Side-chain substitutions in a nanobody against a DUF5615 domain-containing protein

The starting design was a nanobody (VHH) that sat against its target, a DUF5615 domain-containing protein from the Patescibacteria group, using one framework face as well as all three CDR loops. Nothing here rests on measured binding, since every structure and effect was predicted. Residues are numbered sequentially along each chain, not by an antibody scheme.

Target sequence: MIKFLADENIAFRVIETLREEKFNVLSIYEEKLSGLSDEKILRMAQRQKRIILTHDKDFGNLIHQPHQLHSGIILLRLKNQSPQNVINHLIPFLKKIKLDKIKNRLVVFQEGRIRII

Starting design: QVQLVESGGALVQPGGSLRLSCAASGRIFSLATMRWYRQAPGKEREWVAYIPPGGDLILYEDSVKGRFTISRDDARNTVYLQMNSLKPEDTAVYYCAAAYTRGGGPKFYWGQGTQVTVSS

Backbone model:
């Protein structure tokens, strides 16, 4: 089962839809931990084996640090950031993909393409 | 049901120390992620420290790191905040919180708060 950590900028509608699709999601906003640094979010996600779900491109920069471990990051760089547009791209991808293809990877969502790095 | 009662808040001089306690009543304390929050006059409540079950990832807000220590005693259903090198900026009402994940997100329980005042 894929487990997520959603940073505080992920809309509740997205989190709710993921849970309806039976994904396990920990939300920084719901946990009342807004203000955690990106480094602390990364440590929490790594310890709990959660894929980070975020709009924040700075997570991509953090994974290039020496000795930085992570369990995977989904970076949402869609031009239309509305919750429904995020859902329309993210849910079909997650239903199609196998976990071993995205664990420990950086997945970048942009209009017209998904990159797995 | 979870009830949380903080104690130990006091007036203290800058550089001083205090130990806050939070006694919990409830059968599921050992399953809670325990937190301390604070609210200074005119400001939003902010998290200060975080300790999960088992204590395997303890987190601190940057301005208190190295000065404050969170700990828990599951046998006594109590969480503590040891505050050293206190500064006037630490003046706030301090709240204990317990968070449990159930069915679609966390459920929070809060204490009533204990006042910490740091002034000459």
């Amino acid at each position: 089962m894929i487990k997520f950590l959603a940073d505080e900028n992920i809309a509740f509608r997205v989190i709710e839809t993921l849970r309806e699709e039976k994904f396990n999601v920990l939300s920084i906003y719901e946990e009342k931990l807004s203000g955690l640094s990106d480094e602390k979010i990364l440590r929490m996600a790594q310890r709990q084996k959660r894929i980070i779900l975020t709009h924040d491109k700075d997570f991509g920069n953090l994974i290039h640090q020496p000795h930085q471990l992570h369990s995977g990051i989904i970076l949402l760089r869609l031009k239309n950031q509305s919750p429904q547009n995020v859902i329309n791209h993210l849910i079909p991808f997650l239903k199609k993909i196998k976990l071993d293809k995205i664990k420990n990877r950086l997945v970048v969502f942009q209009e017209g393409r998904i990159r797995i790095i | 049901q979870v009830q949380l009662v903080e104690s130990g808040g006091a007036l203290v001089q800058p550089g001083g120390s205090l130990r806050l306690s939070c006694a919990a009543s409830g059968r599921i304390f050992s399953l809670a992620t325990m937190r301390w929050y604070r609210q200074a006059p005119g400001k939003e409540r902010e998290w200060v420290a975080y300790i999960p079950p088992g204590g395997d990832l303890i987190l601190y807000e940057d301005s208190v790191k190295g000065r404050f220590t969170i700990s828990r005693d599951d046998a006594r259903n109590t969480v503590y905040l040891q505050m050293n090198s206190l500064k006037p900026e630490d003046t706030a009402v301090y709240y204990c919180a317990a968070a449990y994940t159930r069915g679609g997100g966390p459920k929070f329980y809060w204490g009533q708060g204990t006042q910490v005042t740091v002034s000459s």

At the centre of the site, the binder's Arg35 formed a salt bridge with the target's Glu31, while its Tyr37, Phe108 and Trp110 gathered around target Lys32. The binder's Trp47, Tyr50 and Leu57 covered a hydrophobic patch made by target Leu33, Leu36 and Met44. Beside this patch, binder Asp56 and Asp62 paired with target Arg47 and Lys40, respectively. Each round altered the best design so far, called the reference, and was judged against it.

In the first round, A99Y/P106H in CDR3 made predicted affinity much lower. Ala99 had made no steady contact, whereas Pro106 had rested against the target's Glu30 and Glu31. The variant could not be placed reliably, and the effects of the two substitutions could not be separated.

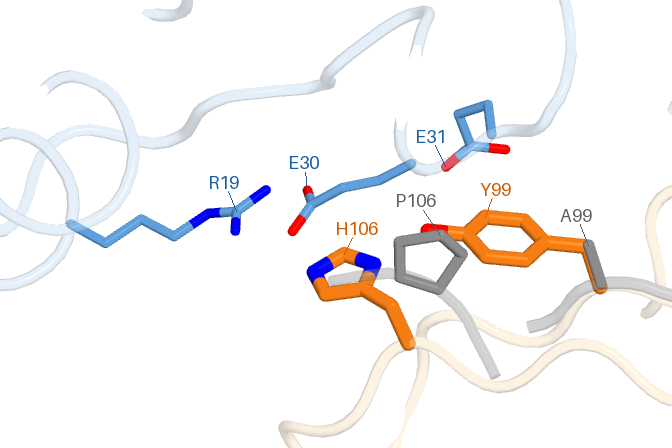
A99Y/P106H is laid onto the earlier pose near target Arg19, Glu30 and Glu31, with old side chains gray, new ones orange and target residues blue. Dashes in these pictures mark polar contacts in a single prediction; the description keeps to bonds found in a majority of the models.

G105R, also in CDR3, was expected to give a much stronger binder. Gly105 had only grazed the target's Arg19 and Glu30. The arginine formed a salt bridge with target Glu16 and lay along Arg19, and elsewhere binder Leu59 gained contact with target Leu36. The new ion pair and packing probably outweighed repulsion between the neighbouring arginines. This variant became the reference.

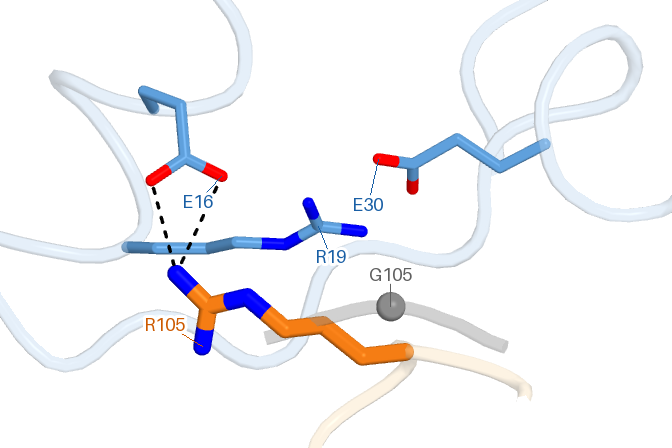
G105R is shown with target Glu16, Arg19 and Glu30.

The CDR2 substitution L57T was predicted to be very harmful. Leu57 had nestled against Arg43, Met44 and Arg47 on a target helix, and the variant had no dependable pose. Threonine, shorter and more polar, probably could not cover the methionine and the arginines' hydrocarbon stems.

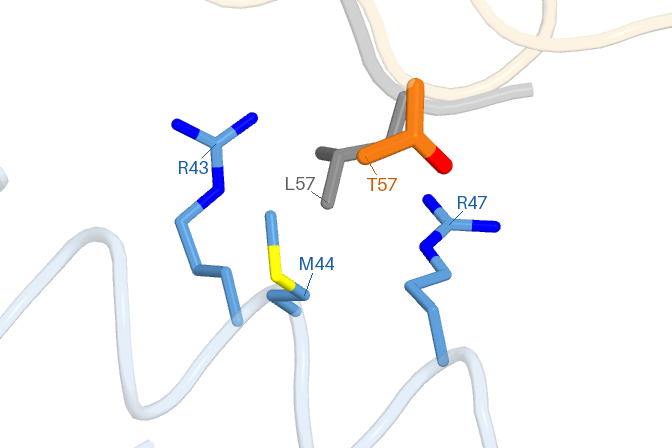
L57T is overlaid on the earlier pose beside target Arg43, Met44 and Arg47.

With L57Q, predicted affinity was also much lower, and the binder's placement was uncertain. Glutamine is long enough to reach the same helix, which suggested that leucine's nonpolar character or branched shape mattered.

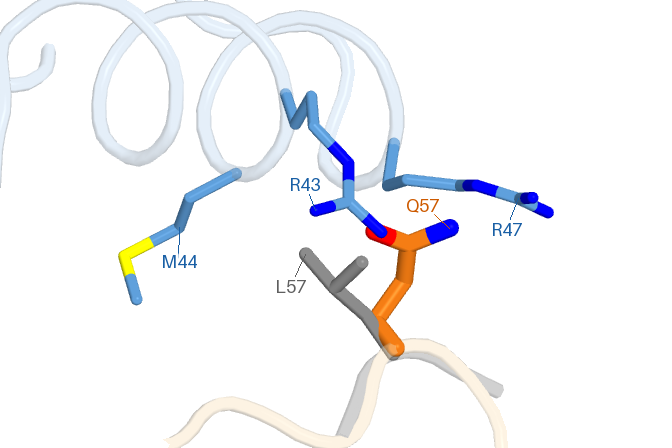
L57Q is superimposed on the earlier pose with target Arg43, Met44 and Arg47.

The next round combined Y50R/L57N in CDR2, and the result was expected to be a much weaker binder. Tyr50 had covered the target's Leu33 and Met44, sharing the methionine with binder Leu57. No reliable pose emerged. Charged and polar groups plausibly suited this patch poorly, although neither substitution was isolated.

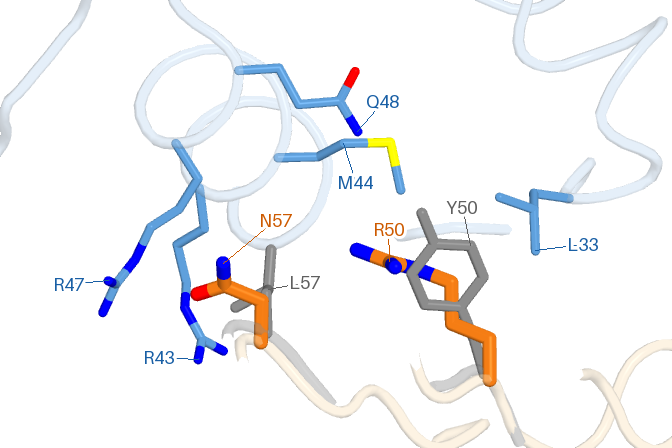
Y50R/L57N is laid onto the earlier pose near target Leu33, Arg43, Met44, Arg47 and Gln48.

Y100V in CDR3 was predicted to be helpful and joined G105R in the reference. Neither tyrosine nor valine touched the target consistently, so the contacts did not explain the gain.

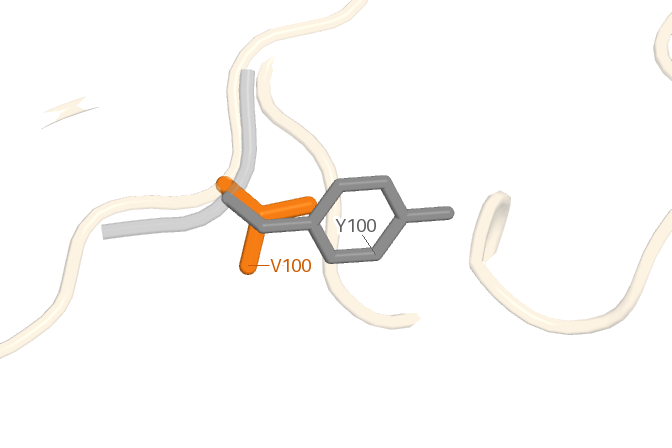
Y100V is shown with no target residue close enough to draw.

At the neighbouring position, T101R gave much lower predicted affinity. In the reference, Thr101 formed a hydrogen bond to the target's Glu31. Arginine made a salt bridge there and touched target Leu26, but brought its positive charge near target Arg19 and Arg50. Binder Arg105 also exchanged its contacts with target Glu16 and Arg19 for Glu30. Repulsion and this rearrangement may have cost more than the new salt bridges returned.

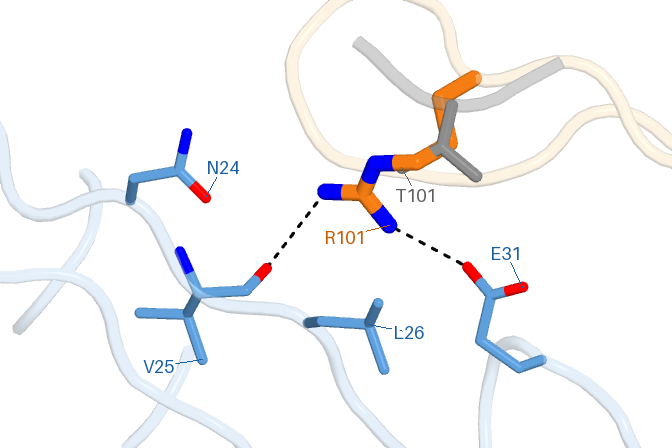
T101R appears with target Asn24, Val25, Leu26 and Glu31.

R35D/R105Y, spanning CDR1 and CDR3, was predicted to be very harmful. The arginines had paired with the target's Glu31 and Glu16, respectively, and the variant could not be positioned with confidence. Removing both positive charges and putting an acid near Glu31 was a likely cause, though each substitution's share remained unknown.

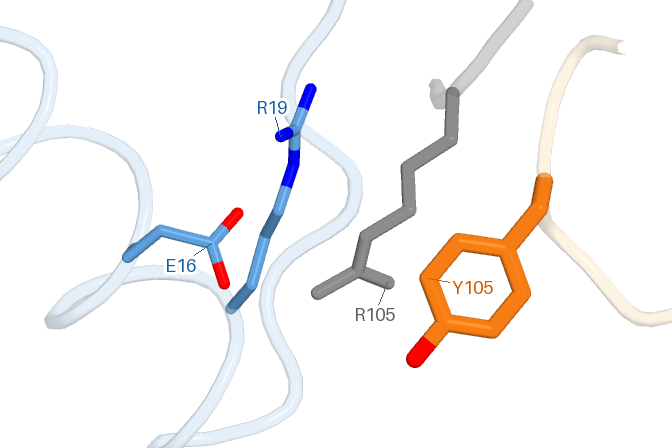
R105Y is overlaid on the earlier pose beside target Glu16 and Arg19.

The CDR3 variant G103S/P106Y was expected to be a much weaker binder. Gly103 had brushed the target's Arg19, Asn24 and Val25, while Pro106 had lain against target Glu30 and Glu31. No trustworthy pose was obtained. Glycine and proline both shape the backbone, so the loop may have been disturbed, but neither was changed alone.

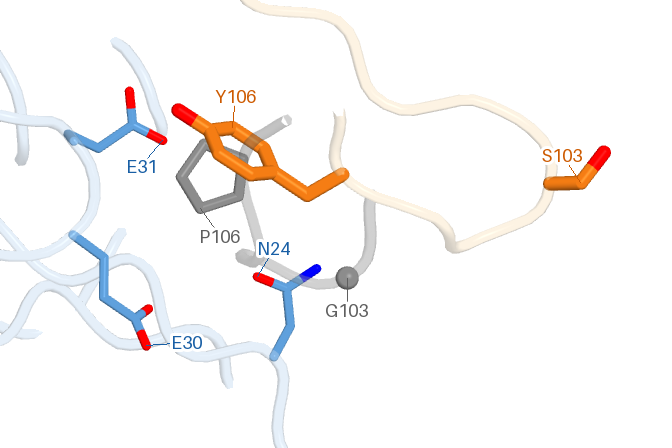
G103S/P106Y is laid onto the earlier pose with target Asn24, Glu30 and Glu31.

I58V in CDR2 was predicted to be harmless, but offered no clear gain and was not kept. Ile58 had only skimmed the target's Arg43 and valine made no steady contact, so there was apparently little to lose.

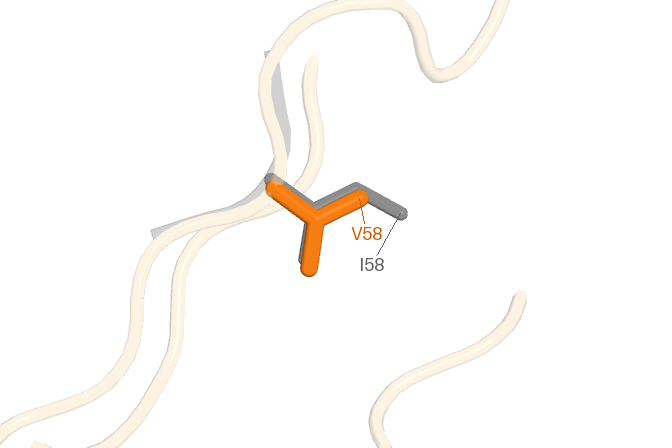
I58V is shown without target residues, none being near enough to draw.

Predicted affinity was lower with D56F in CDR2. In this reference, Asp56 held the target's Arg47 through a hydrogen bond from the binder backbone. Phenylalanine leaned against that arginine instead, and packing seemed a poor replacement for the hydrogen bond and a nearby negative charge.

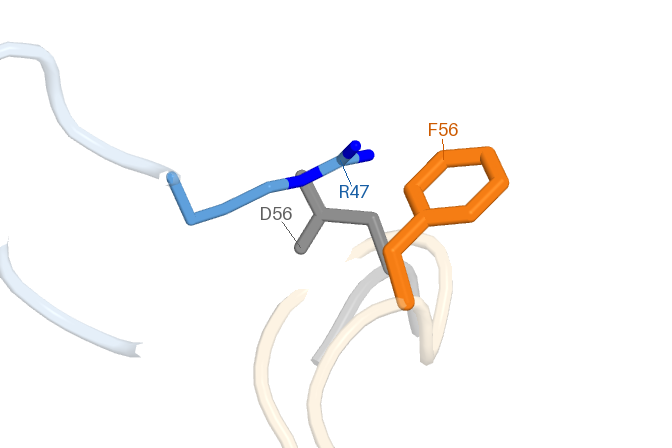
D56F is shown beside target Arg47.

T101S left predicted affinity essentially unchanged and was not carried forward. Serine preserved threonine's hydrogen bond to the target's Glu31, suggesting that the hydroxyl mattered more than the methyl group.

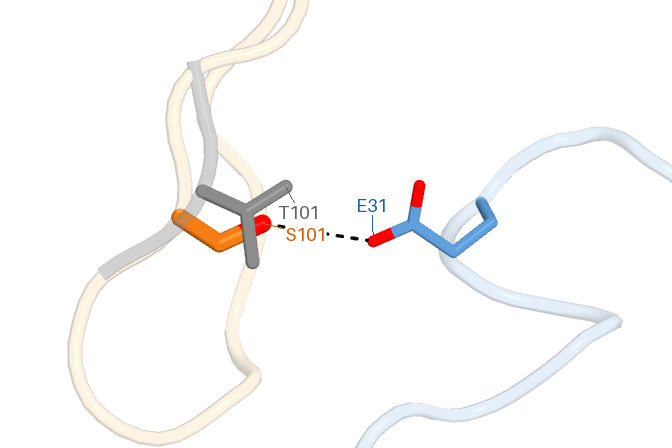
T101S appears with target Glu31.

D56L was predicted to be harmful. The backbone hydrogen bond to the target's Arg47 disappeared, and leucine scarcely reached that residue. As with phenylalanine, a nonpolar side chain appeared to suit this basic edge less well than aspartate.

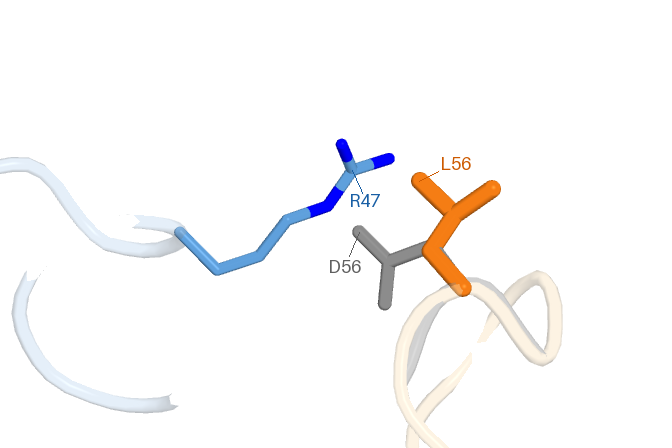
D56L is drawn next to target Arg47.

L57Q was tried again, now on the reference containing Y100V, and predicted affinity was again much lower. This time a pose was available, in which glutamine formed a hydrogen bond to the backbone of target Arg43 and still lay against Arg47. Leucine's packing against target Arg43 and Met44 was lost, however, and the polar bond apparently did not compensate.

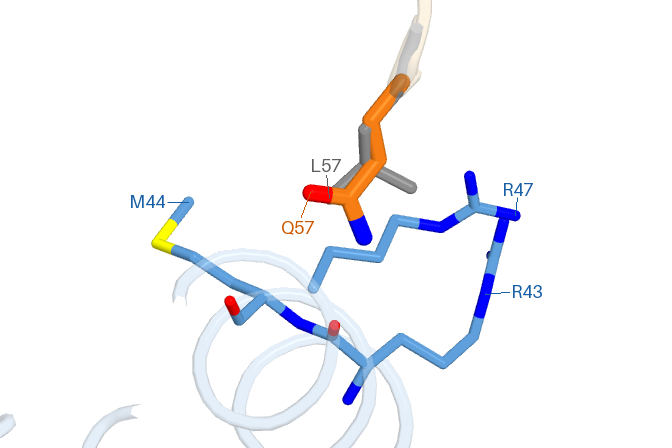
L57Q is shown with target Arg43, Met44 and Arg47.

L31I/P52D, in CDR1 and CDR2, was expected to give a stronger binder and became the reference. Binder position 31 made no steady contact before or after, while Asp52, unlike proline, just reached the target's Arg47. Binder Asp56 traded its backbone hydrogen bond for packing and a salt bridge with Arg47, and the backbone of binder Ile58 gained a hydrogen bond to target Arg43. CDR2 may thus have settled better against the basic helix, although neither substitution could be credited alone.

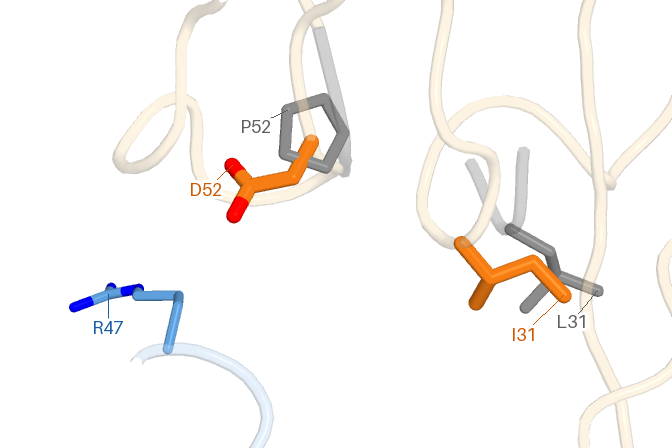
L31I/P52D is shown with target Arg47.

Y50S made predicted affinity much lower. Where the tyrosine ring had covered the target's Leu33 and Met44, serine hardly reached Leu33. Binder Leu59 also lost contact with target Leu36, and binder Thr101 lost its bond to target Glu31. New contacts from binder Arg35 to target Leu33, and between the backbones of binder Gly103 and target Val25, seemingly could not make up for these losses.

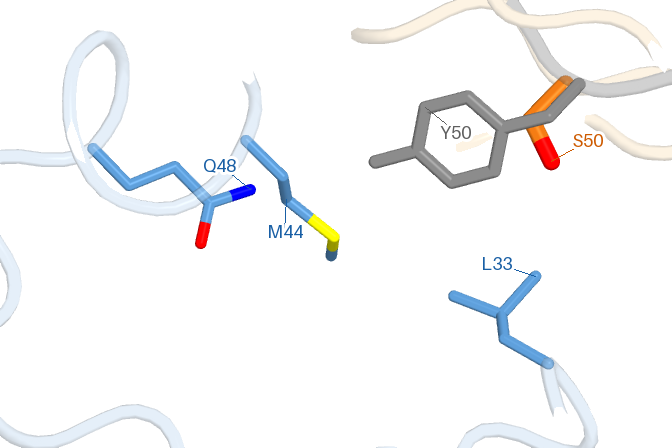
Y50S appears with target Leu33, Met44 and Gln48.

G104L in CDR3 was predicted to be harmful. The glycine backbone had formed hydrogen bonds to the target's Arg19 and Asn24, whereas leucine kept only the bond to Arg19 and added packing there. Binder Asp56 lost its hold on target Arg47, and binder Tyr37 its bond to the backbone of target Glu31. Although binder Trp47 and Arg105 gained contacts with target Lys40 and Glu30, respectively, the added bulk appeared to shift the interface unfavourably.

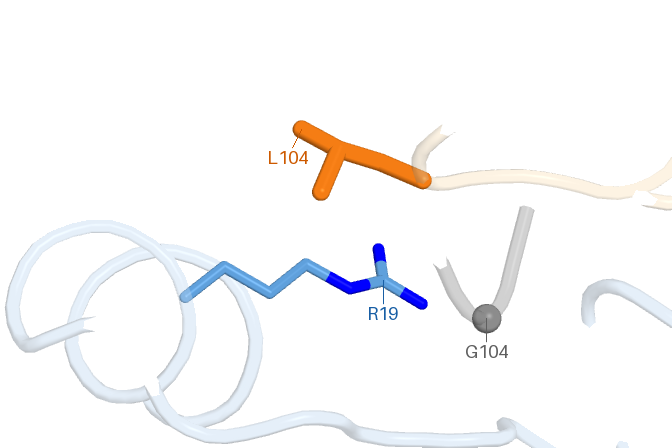
G104L is shown near target Arg19, with the old binder laid onto the new pose.

The best design overall carried L31I/P52D/Y100V/G105R. Its predicted affinity was much higher than that of the start, and its interface was modelled with confidence.

Final design: QVQLVESGGALVQPGGSLRLSCAASGRIFSIATMRWYRQAPGKEREWVAYIDPGGDLILYEDSVKGRFTISRDDARNTVYLQMNSLKPEDTAVYYCAAAVTRGGRPKFYWGQGTQVTVSS

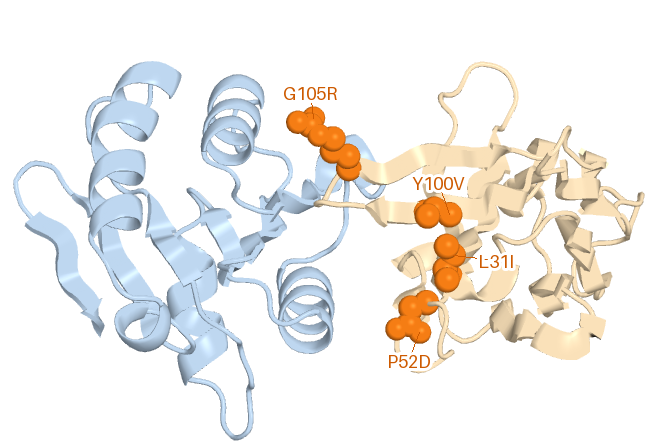
The final complex is shown with the target pale blue, the binder pale orange and side chains that differ from the start as orange spheres.

The predictions favoured a binder that covered the target's hydrophobic patch and matched the charges around it. On the binder, this meant a large aromatic residue at position 50 and leucine at 57, with aspartate at 56 facing target Arg47. In CDR3 it meant a small hydroxyl side chain at 101, glycine at 104 and arginine at 105 reaching target Glu16. The binder's Arg35, Tyr37, Trp47, Leu59, Asp62, Pro106, Phe108 and Trp110 also carried the modelled interface, though none was tested alone. The predictions argued against small or polar replacements at 50 and 57, nonpolar residues at 56, added bulk at 104, and an arginine at 101 close to the target's own positive charges.